Interviewer: The target is lipopolysaccharide export system protein LptA from Ectothiorhodospira: MHPVHDLGLRPWALLLLPLLLWASGATAQQDTELPVHVEADRAHLDDRRGISIYRGNVTITQGDTVIRGDVVTVHSPERELERMEAEGEPARLDTLDKDGRPVHAEAQRMTFLPPSQEVILSGNARILQSEDEFRGDRIVYDLEKAVLEASTGETGRVEAIFTPGERPAETE

The starting minibinder is: SEEELERELREVLEEAAREGGLTVPVERDDGSVVVIIPYGFSARNPSAFPSYFSPFLSSLSPEEKRRFLEALRRAIERARRRR

Predicted structure:
């Protein structure tokens, strides 16, 4: 019965772009060239300045990167995706690092910088990578190098800086 | 017909991909908004862009498709005016 549905579409046609692209993004990398799909309750678009503001149950997808928040601002000056800023309770990001490992991040505010593959988290920041969890007031994560730099404010939370594949406790 | 509408959408999506980086909103019937932004991949291979969004396009009602088509044309016209 289900094979009949596949007969109407060639199997390789189903693999033309969407499935192949997300699978390729899982291994190699360059999501910044993929289309961006945004879903929200409301949107304000300023095409002249290249600024878009999305409000209400926002989900933004580009390749393997998914951002969820209450308010998301996308900066694309000259039609080049430069930066995405998300706010929420918490805002969430799910993506893959350069080695194809899943990365989950939460914070009150986050900034994703697709050109440099950096994520900046502020406000009860939290990153989960494999079974490792890192917390701080502010975390900067480089997805390409898999390097994390964390700092704390005056809250007394632990500050950590890690290198890929290792669990070093940096001095701080 | 809906077939003709979908064919026209694909043609205009290909045209929009050549402009690159256009922000094109689609208001769904339930009031929510979906926005599609073709970036560099689309500019290098504009004929593939409509197929990339084929499942999304198939989910649109005929009225949503007409709104999307109109939004696409406006975005293209605005982009060309700025050149």

Designer: Structures and binding changes here reflect a prediction model's view of each variant's interface, not measurements.

Interviewer: What happens with binder Leu22 to Ala in strand 1 and Val34 to Glu in strand 2?

Designer: The starting design has no reliable placement, so their contacts are unknown. The mutant ranks worse and also lacks one, leaving the cause unclear.

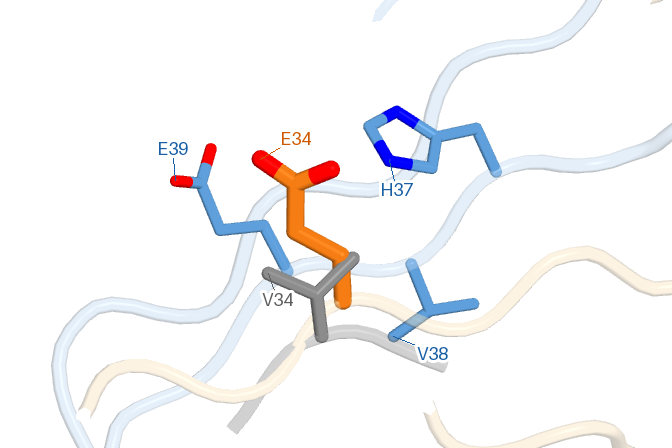
Binder Val34 to Glu, with the old side chain gray, the new one orange, and target His37, Val38 and Glu39 blue. Dashes in these pictures mark polar contacts in a single prediction; the text goes by what most predictions agree on, which may be fewer bonds.

Interviewer: And binder Ile37 to His in strand 2, with Phe49 to Pro in helix 2?

Designer: Neither has known contacts. The predicted effect is negative, and docking stays uncertain. Proline may disrupt the helix.

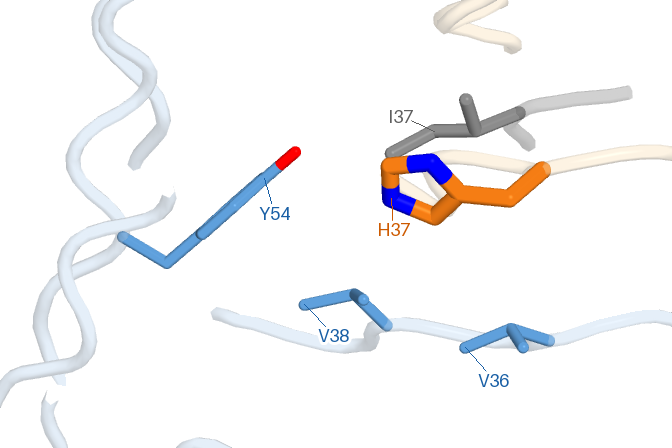
Binder Ile37 to His, with target Val36, Val38 and Tyr54.

Interviewer: What about binder Ile36 to Val in strand 2?

Designer: Its partners are also unknown. Shortening it is predicted to be harmful, with no dependable complex to explain why.

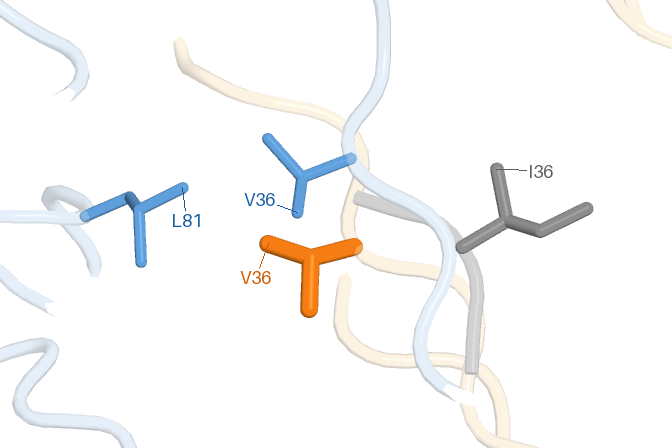
Binder Ile36 to Val, overlaid on the new pose, with target Val36 and Leu81.

Interviewer: And binder Ile37 to His alone?

Designer: From the same unplaced start, this ranks better and becomes the incumbent. Histidine packs against target Val36, pairs with its backbone, and hydrogen-bonds to target Tyr54. That polar bond, impossible for isoleucine's side chain, may align the strand. The earlier proline apparently masked the benefit.

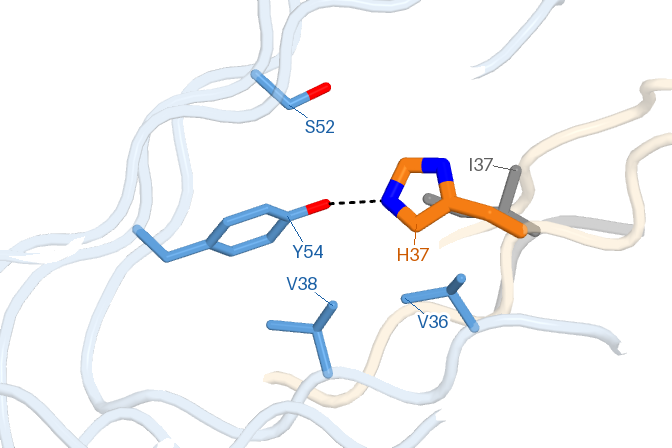
Binder Ile37 to His, with target Val36, Val38, Ser52 and Tyr54.

Interviewer: How does binder Pro25 to Arg fare?

Designer: This strand 1 proline rests against target Leu45. Replacing it is predicted to boost binding, and Arg25 stays. It only grazes target Ala43 and Leu45, while binder Val35 gains packing with Leu45 and some other contacts disappear. Removing proline may let the strands settle differently.

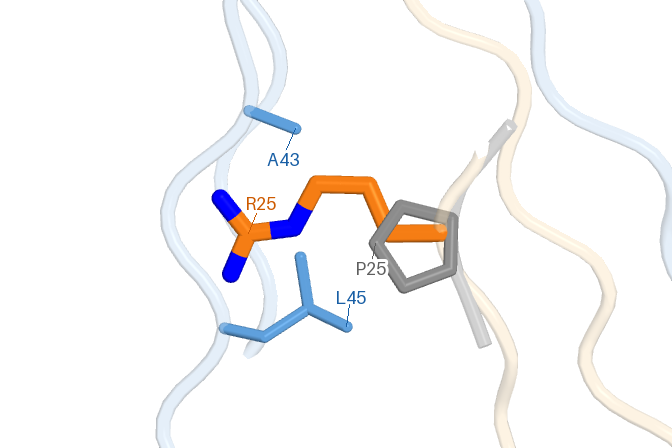
Binder Pro25 to Arg, overlaid on the new pose, with target Ala43 and Leu45.

Interviewer: Binder Asp30 to Thr in a loop, with Pro55 to Phe in helix 2?

Designer: Neither consistently touches the target, yet the predicted loss is large. Docking becomes uncertain, perhaps because the binder's own shape changes.

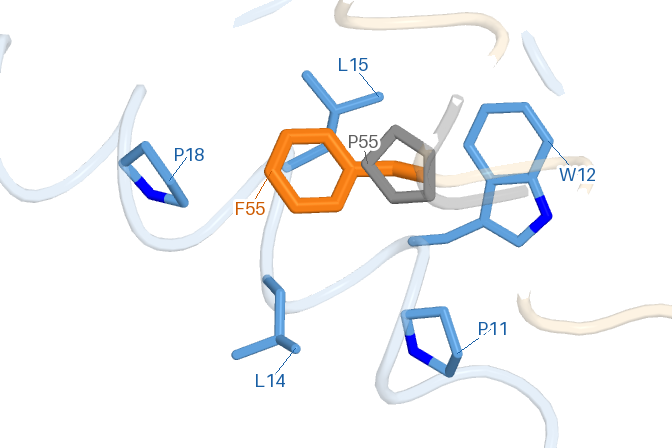
Binder Pro55 to Phe, overlaid on the earlier pose, with target Trp12, Leu14 and Leu15.

Interviewer: What about binder Asp30 to Glu and Val33 to Ile?

Designer: Asp30 has no lasting partner, and Val33 pairs with target Ala40's backbone. The mutant ranks worse. The pairing survives, but Glu30 lies near target Glu39, suggesting charge repulsion.

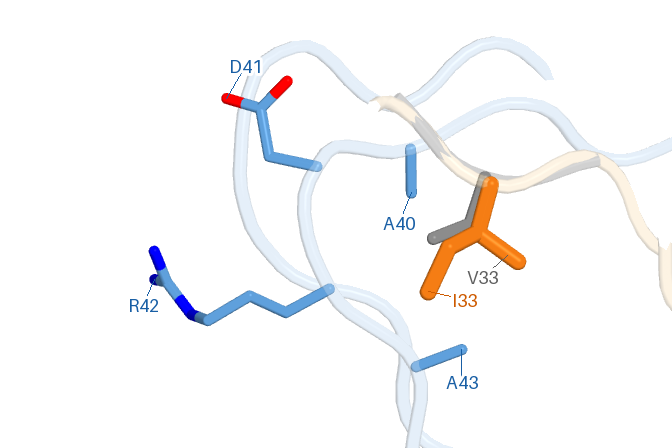
Binder Val33 to Ile, with target Ala40 through Ala43.

Interviewer: And binder Tyr39 to Phe with Phe53 to Leu?

Designer: The loop tyrosine sits against target Val36, Ser76, Arg79 and Leu81, hydrogen-bonding to Ser76. Phe53, in helix 2, touches target Pro35. The predicted effect is positive, and both substitutions carry forward. Phe39 keeps the packing without the hydroxyl, while Leu53 loses steady contact. Binder Phe41 and Tyr52 gain hydrogen bonds to the backbones of target Glu33 and Gly63, respectively, which may compensate.

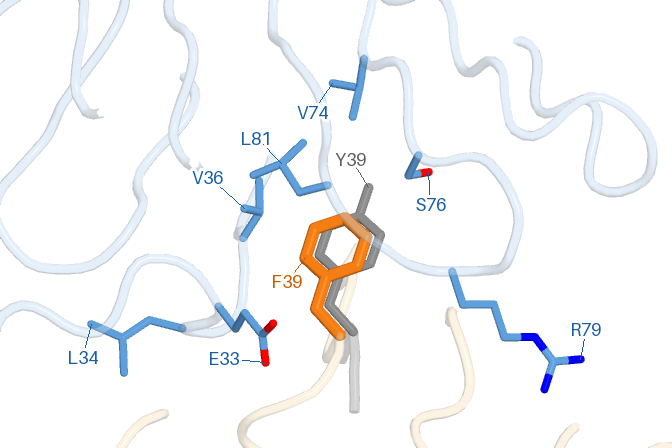
Binder Tyr39 to Phe, with target Val36, Ser76, Arg79 and Leu81.

Interviewer: Binder Phe39 to Glu and Tyr52 to Phe?

Designer: Phe39 occupies that same patch. Tyr52 lies against target Leu34 and Pro35 and hydrogen-bonds to the Pro35 and Gly63 backbones. This is predicted to diminish binding sharply, and no reliable placement remains. Burying a charge or removing the hydroxyl could be responsible.

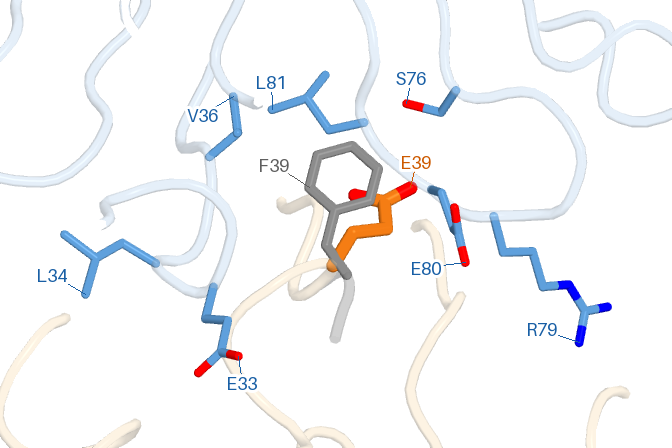
Binder Phe39 to Glu, with target Val36, Ser76, Arg79 and Leu81.

Interviewer: How about binder Phe39 to Val with Gly40 to Asn?

Designer: Beside Phe39's patch, Gly40 brushes target Glu33. The mutant ranks far worse. Valine retains target Val36 and Leu81 but loses Ser76 and Arg79, Asn40 finds no steady partner, and the bonds to target Glu33 and Gly63 vanish. Valine may be too small, though asparagine could also distort the loop.

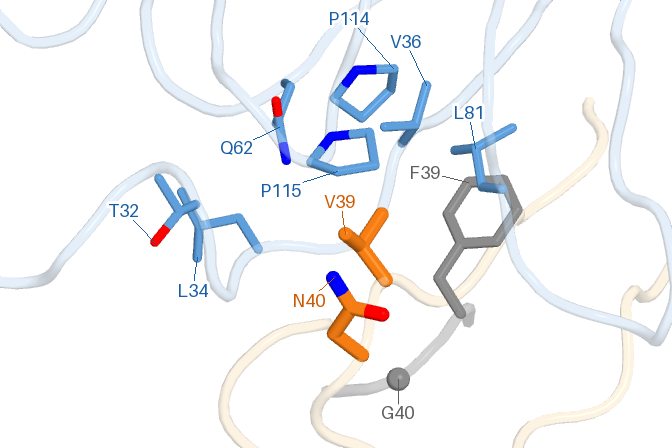
Binder Phe39 to Val and Gly40 to Asn, overlaid on the new pose, with target Leu34, Val36 and Leu81.

Interviewer: And binder Ser32 to Lys with Ile36 to His?

Designer: In strand 2, Ser32 skims target Glu39, Ala40 and Asp41, while Ile36 leans on target His37. The predicted effect is strongly negative, and docking turns unreliable. Losing a hydrophobic, strand-favoring isoleucine might contribute.

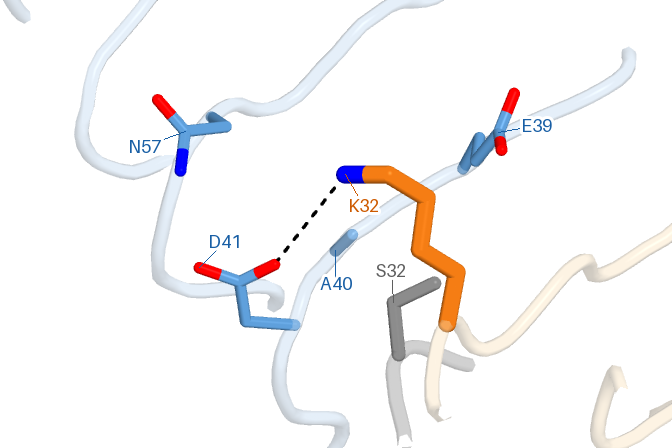
Binder Ser32 to Lys, with target Glu39, Ala40 and Asp41.

Interviewer: Binder Val34 to Arg and His37 to Val?

Designer: Val34 touches target Glu39, and binder His37 engages target Val36 and Tyr54. There is a large predicted loss, with no trustworthy pose. Valine's side chain, like the original isoleucine's, cannot bond to Tyr54, though arginine may share the blame.

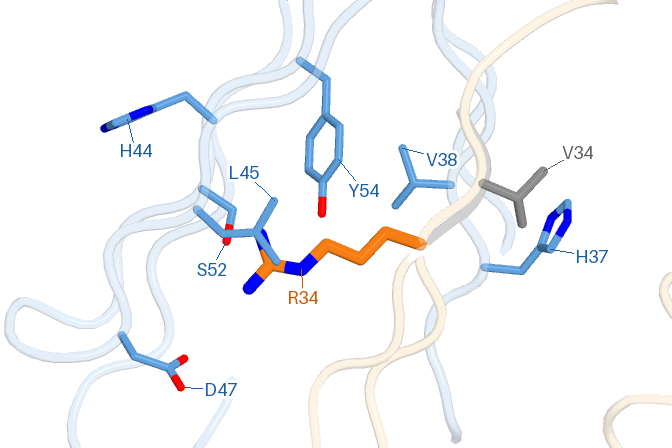
Binder Val34 to Arg, overlaid on the earlier pose, with target His37, Val38 and Tyr54.

Interviewer: What about binder Ile36 to Val with Pro38 to Phe?

Designer: Ile36 contacts target His37, and Pro38 lightly meets target Glu33 through Pro35. The pair is predicted to be helpful and joins the incumbent. Both new residues touch the target only lightly, but binder Gly40 bonds to target Arg79's backbone and binder Leu53 reaches Pro35, while some loop contacts go. The loop may rearrange. Valine alone ranks worse in the starting design, but that different background prevents crediting phenylalanine.

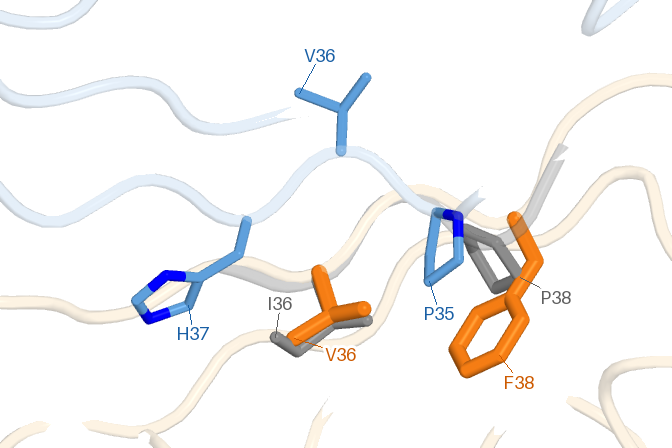
Binder Ile36 to Val and Pro38 to Phe, with target Pro35, Val36 and His37.

Interviewer: And binder Val34 to Phe with Val35 to Leu?

Designer: Val34 grazes target Val38 and Glu39. Val35 pairs with Val38's backbone and contacts target Leu45 and Tyr54. This ranks far worse. Leu35 keeps those contacts and Phe34 rests against Glu39, but binder Arg25 loses a hydrogen bond to target Ala43. Extra bulk may strain the fit, though the contacts hardly explain so large a drop.

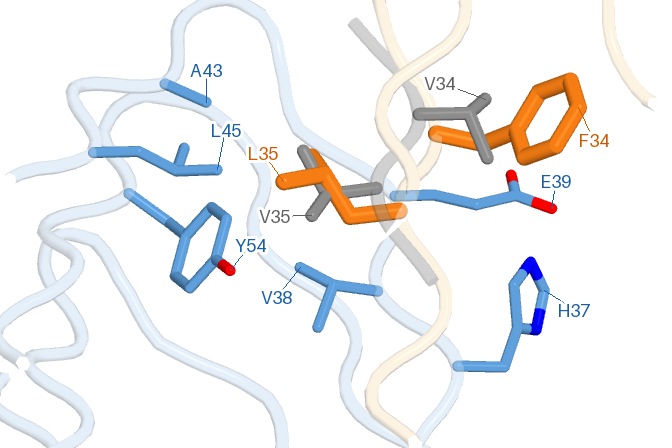
Binder Val34 to Phe and Val35 to Leu, with target Val38, Glu39, Leu45 and Tyr54.

Interviewer: Binder Asn45 to Ser?

Designer: This loop residue has no persistent target contact. The substitution is predicted to be harmless, but the incumbent stands. Serine finds no partner either, probably explaining the tie.

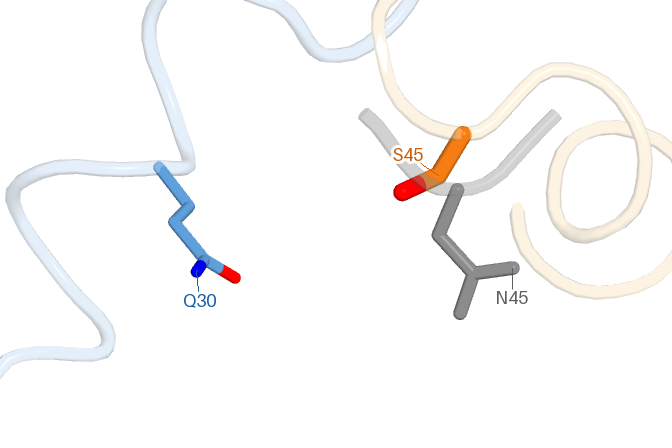
Binder Asn45 to Ser, with target Gln30.

Interviewer: How does binder Gly40 to Ala do?

Designer: Glycine bonds to target Arg79's backbone. The mutant ranks about the same and is not kept. Alanine loses that bond, suggesting it contributes little.

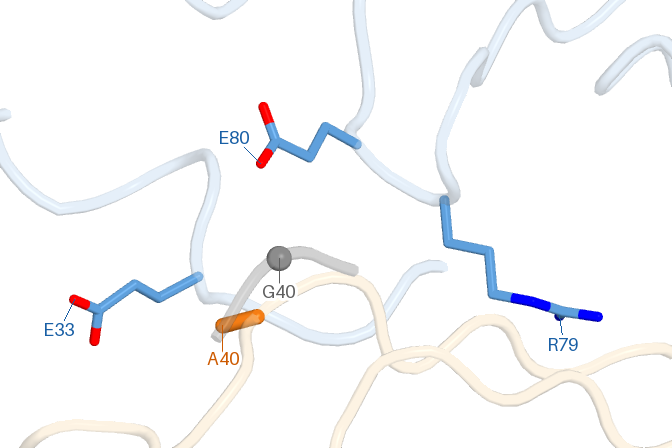
Binder Gly40 to Ala, with target Glu33, Arg79 and Glu80.

Interviewer: Binder Val12 to Ala and Ala17 to Gly?

Designer: Both sit in helix 1 without steady target contact. They bring a predicted gain and are kept. Neither new residue engages the target, but binder Tyr52 adds contacts with target Pro35 and His37, and binder Phe56 with target Glu39. Helix 2 may shift indirectly.

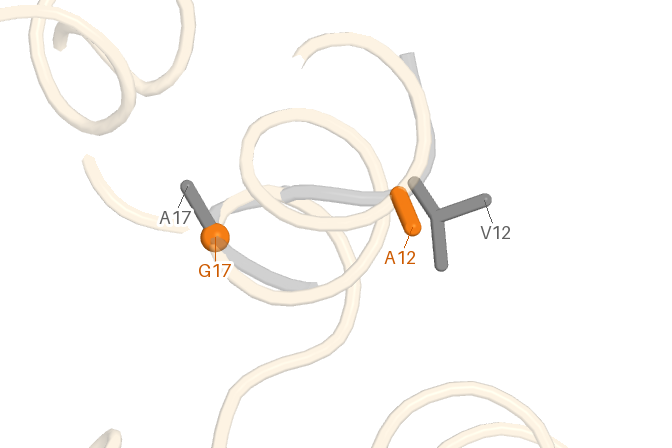
Binder Val12 to Ala and Ala17 to Gly, with no target residue close enough to draw.

Interviewer: And binder Phe41 to Asn with Asn45 to Gln?

Designer: Phe41 brushes target Glu80, while Asn45 has no regular partner. The predicted effect is neutral, so the incumbent remains. Contacts are unchanged, suggesting both loop side chains are peripheral.

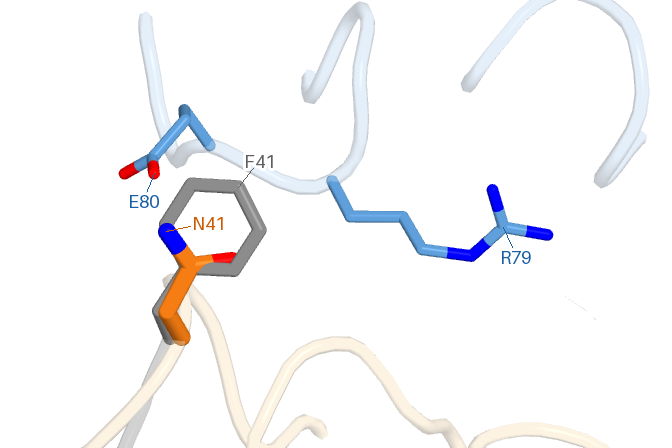
Binder Phe41 to Asn, with target Arg79 and Glu80.

Interviewer: Which design is best overall?

Designer: The one carrying Ala12, Gly17, Arg25, Val36, His37, Phe38, Phe39 and Leu53. It ranks far better than the start, with a confident predicted interface: SEEELERELREALEEAGREGGLTVRVERDDGSVVVVHFFGFSARNPSAFPSYLSPFLSSLSPEEKRRFLEALRRAIERARRRR

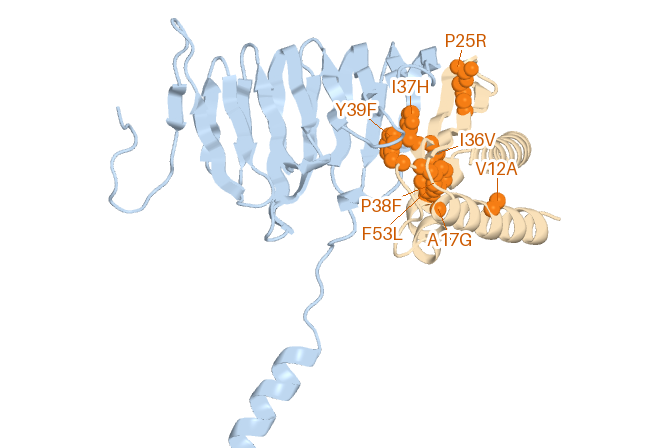
The final complex, with the target pale blue, the binder pale orange and substituted side chains as orange spheres.

Interviewer: What does this target want from a binder?

Designer: The predictions favor strand pairing, with binder Val33, Val35 and His37 bonding to the backbones of target Ala40, Val38 and Val36. Compact valines appear to suit binder positions 33 to 35. The clearest single gains are histidine at 37, reaching target Tyr54, and arginine at 25, which ends up against target Ala43 and Leu45.

Around that strand, they favor an aromatic at binder position 39 against target Val36, Ser76 and Leu81. Binder Phe49, Tyr52, Leu53 and Phe56 form a hydrophobic face along target Leu34 to Glu39, with Tyr52 adding hydrogen bonds, and binder Arg44 forms a salt bridge with target Glu33.

They disfavor proline at binder position 49 and, more tentatively because the substitutions come paired, small or acidic residues at 39, bulk or charge at 34, and losing Tyr52's hydroxyl.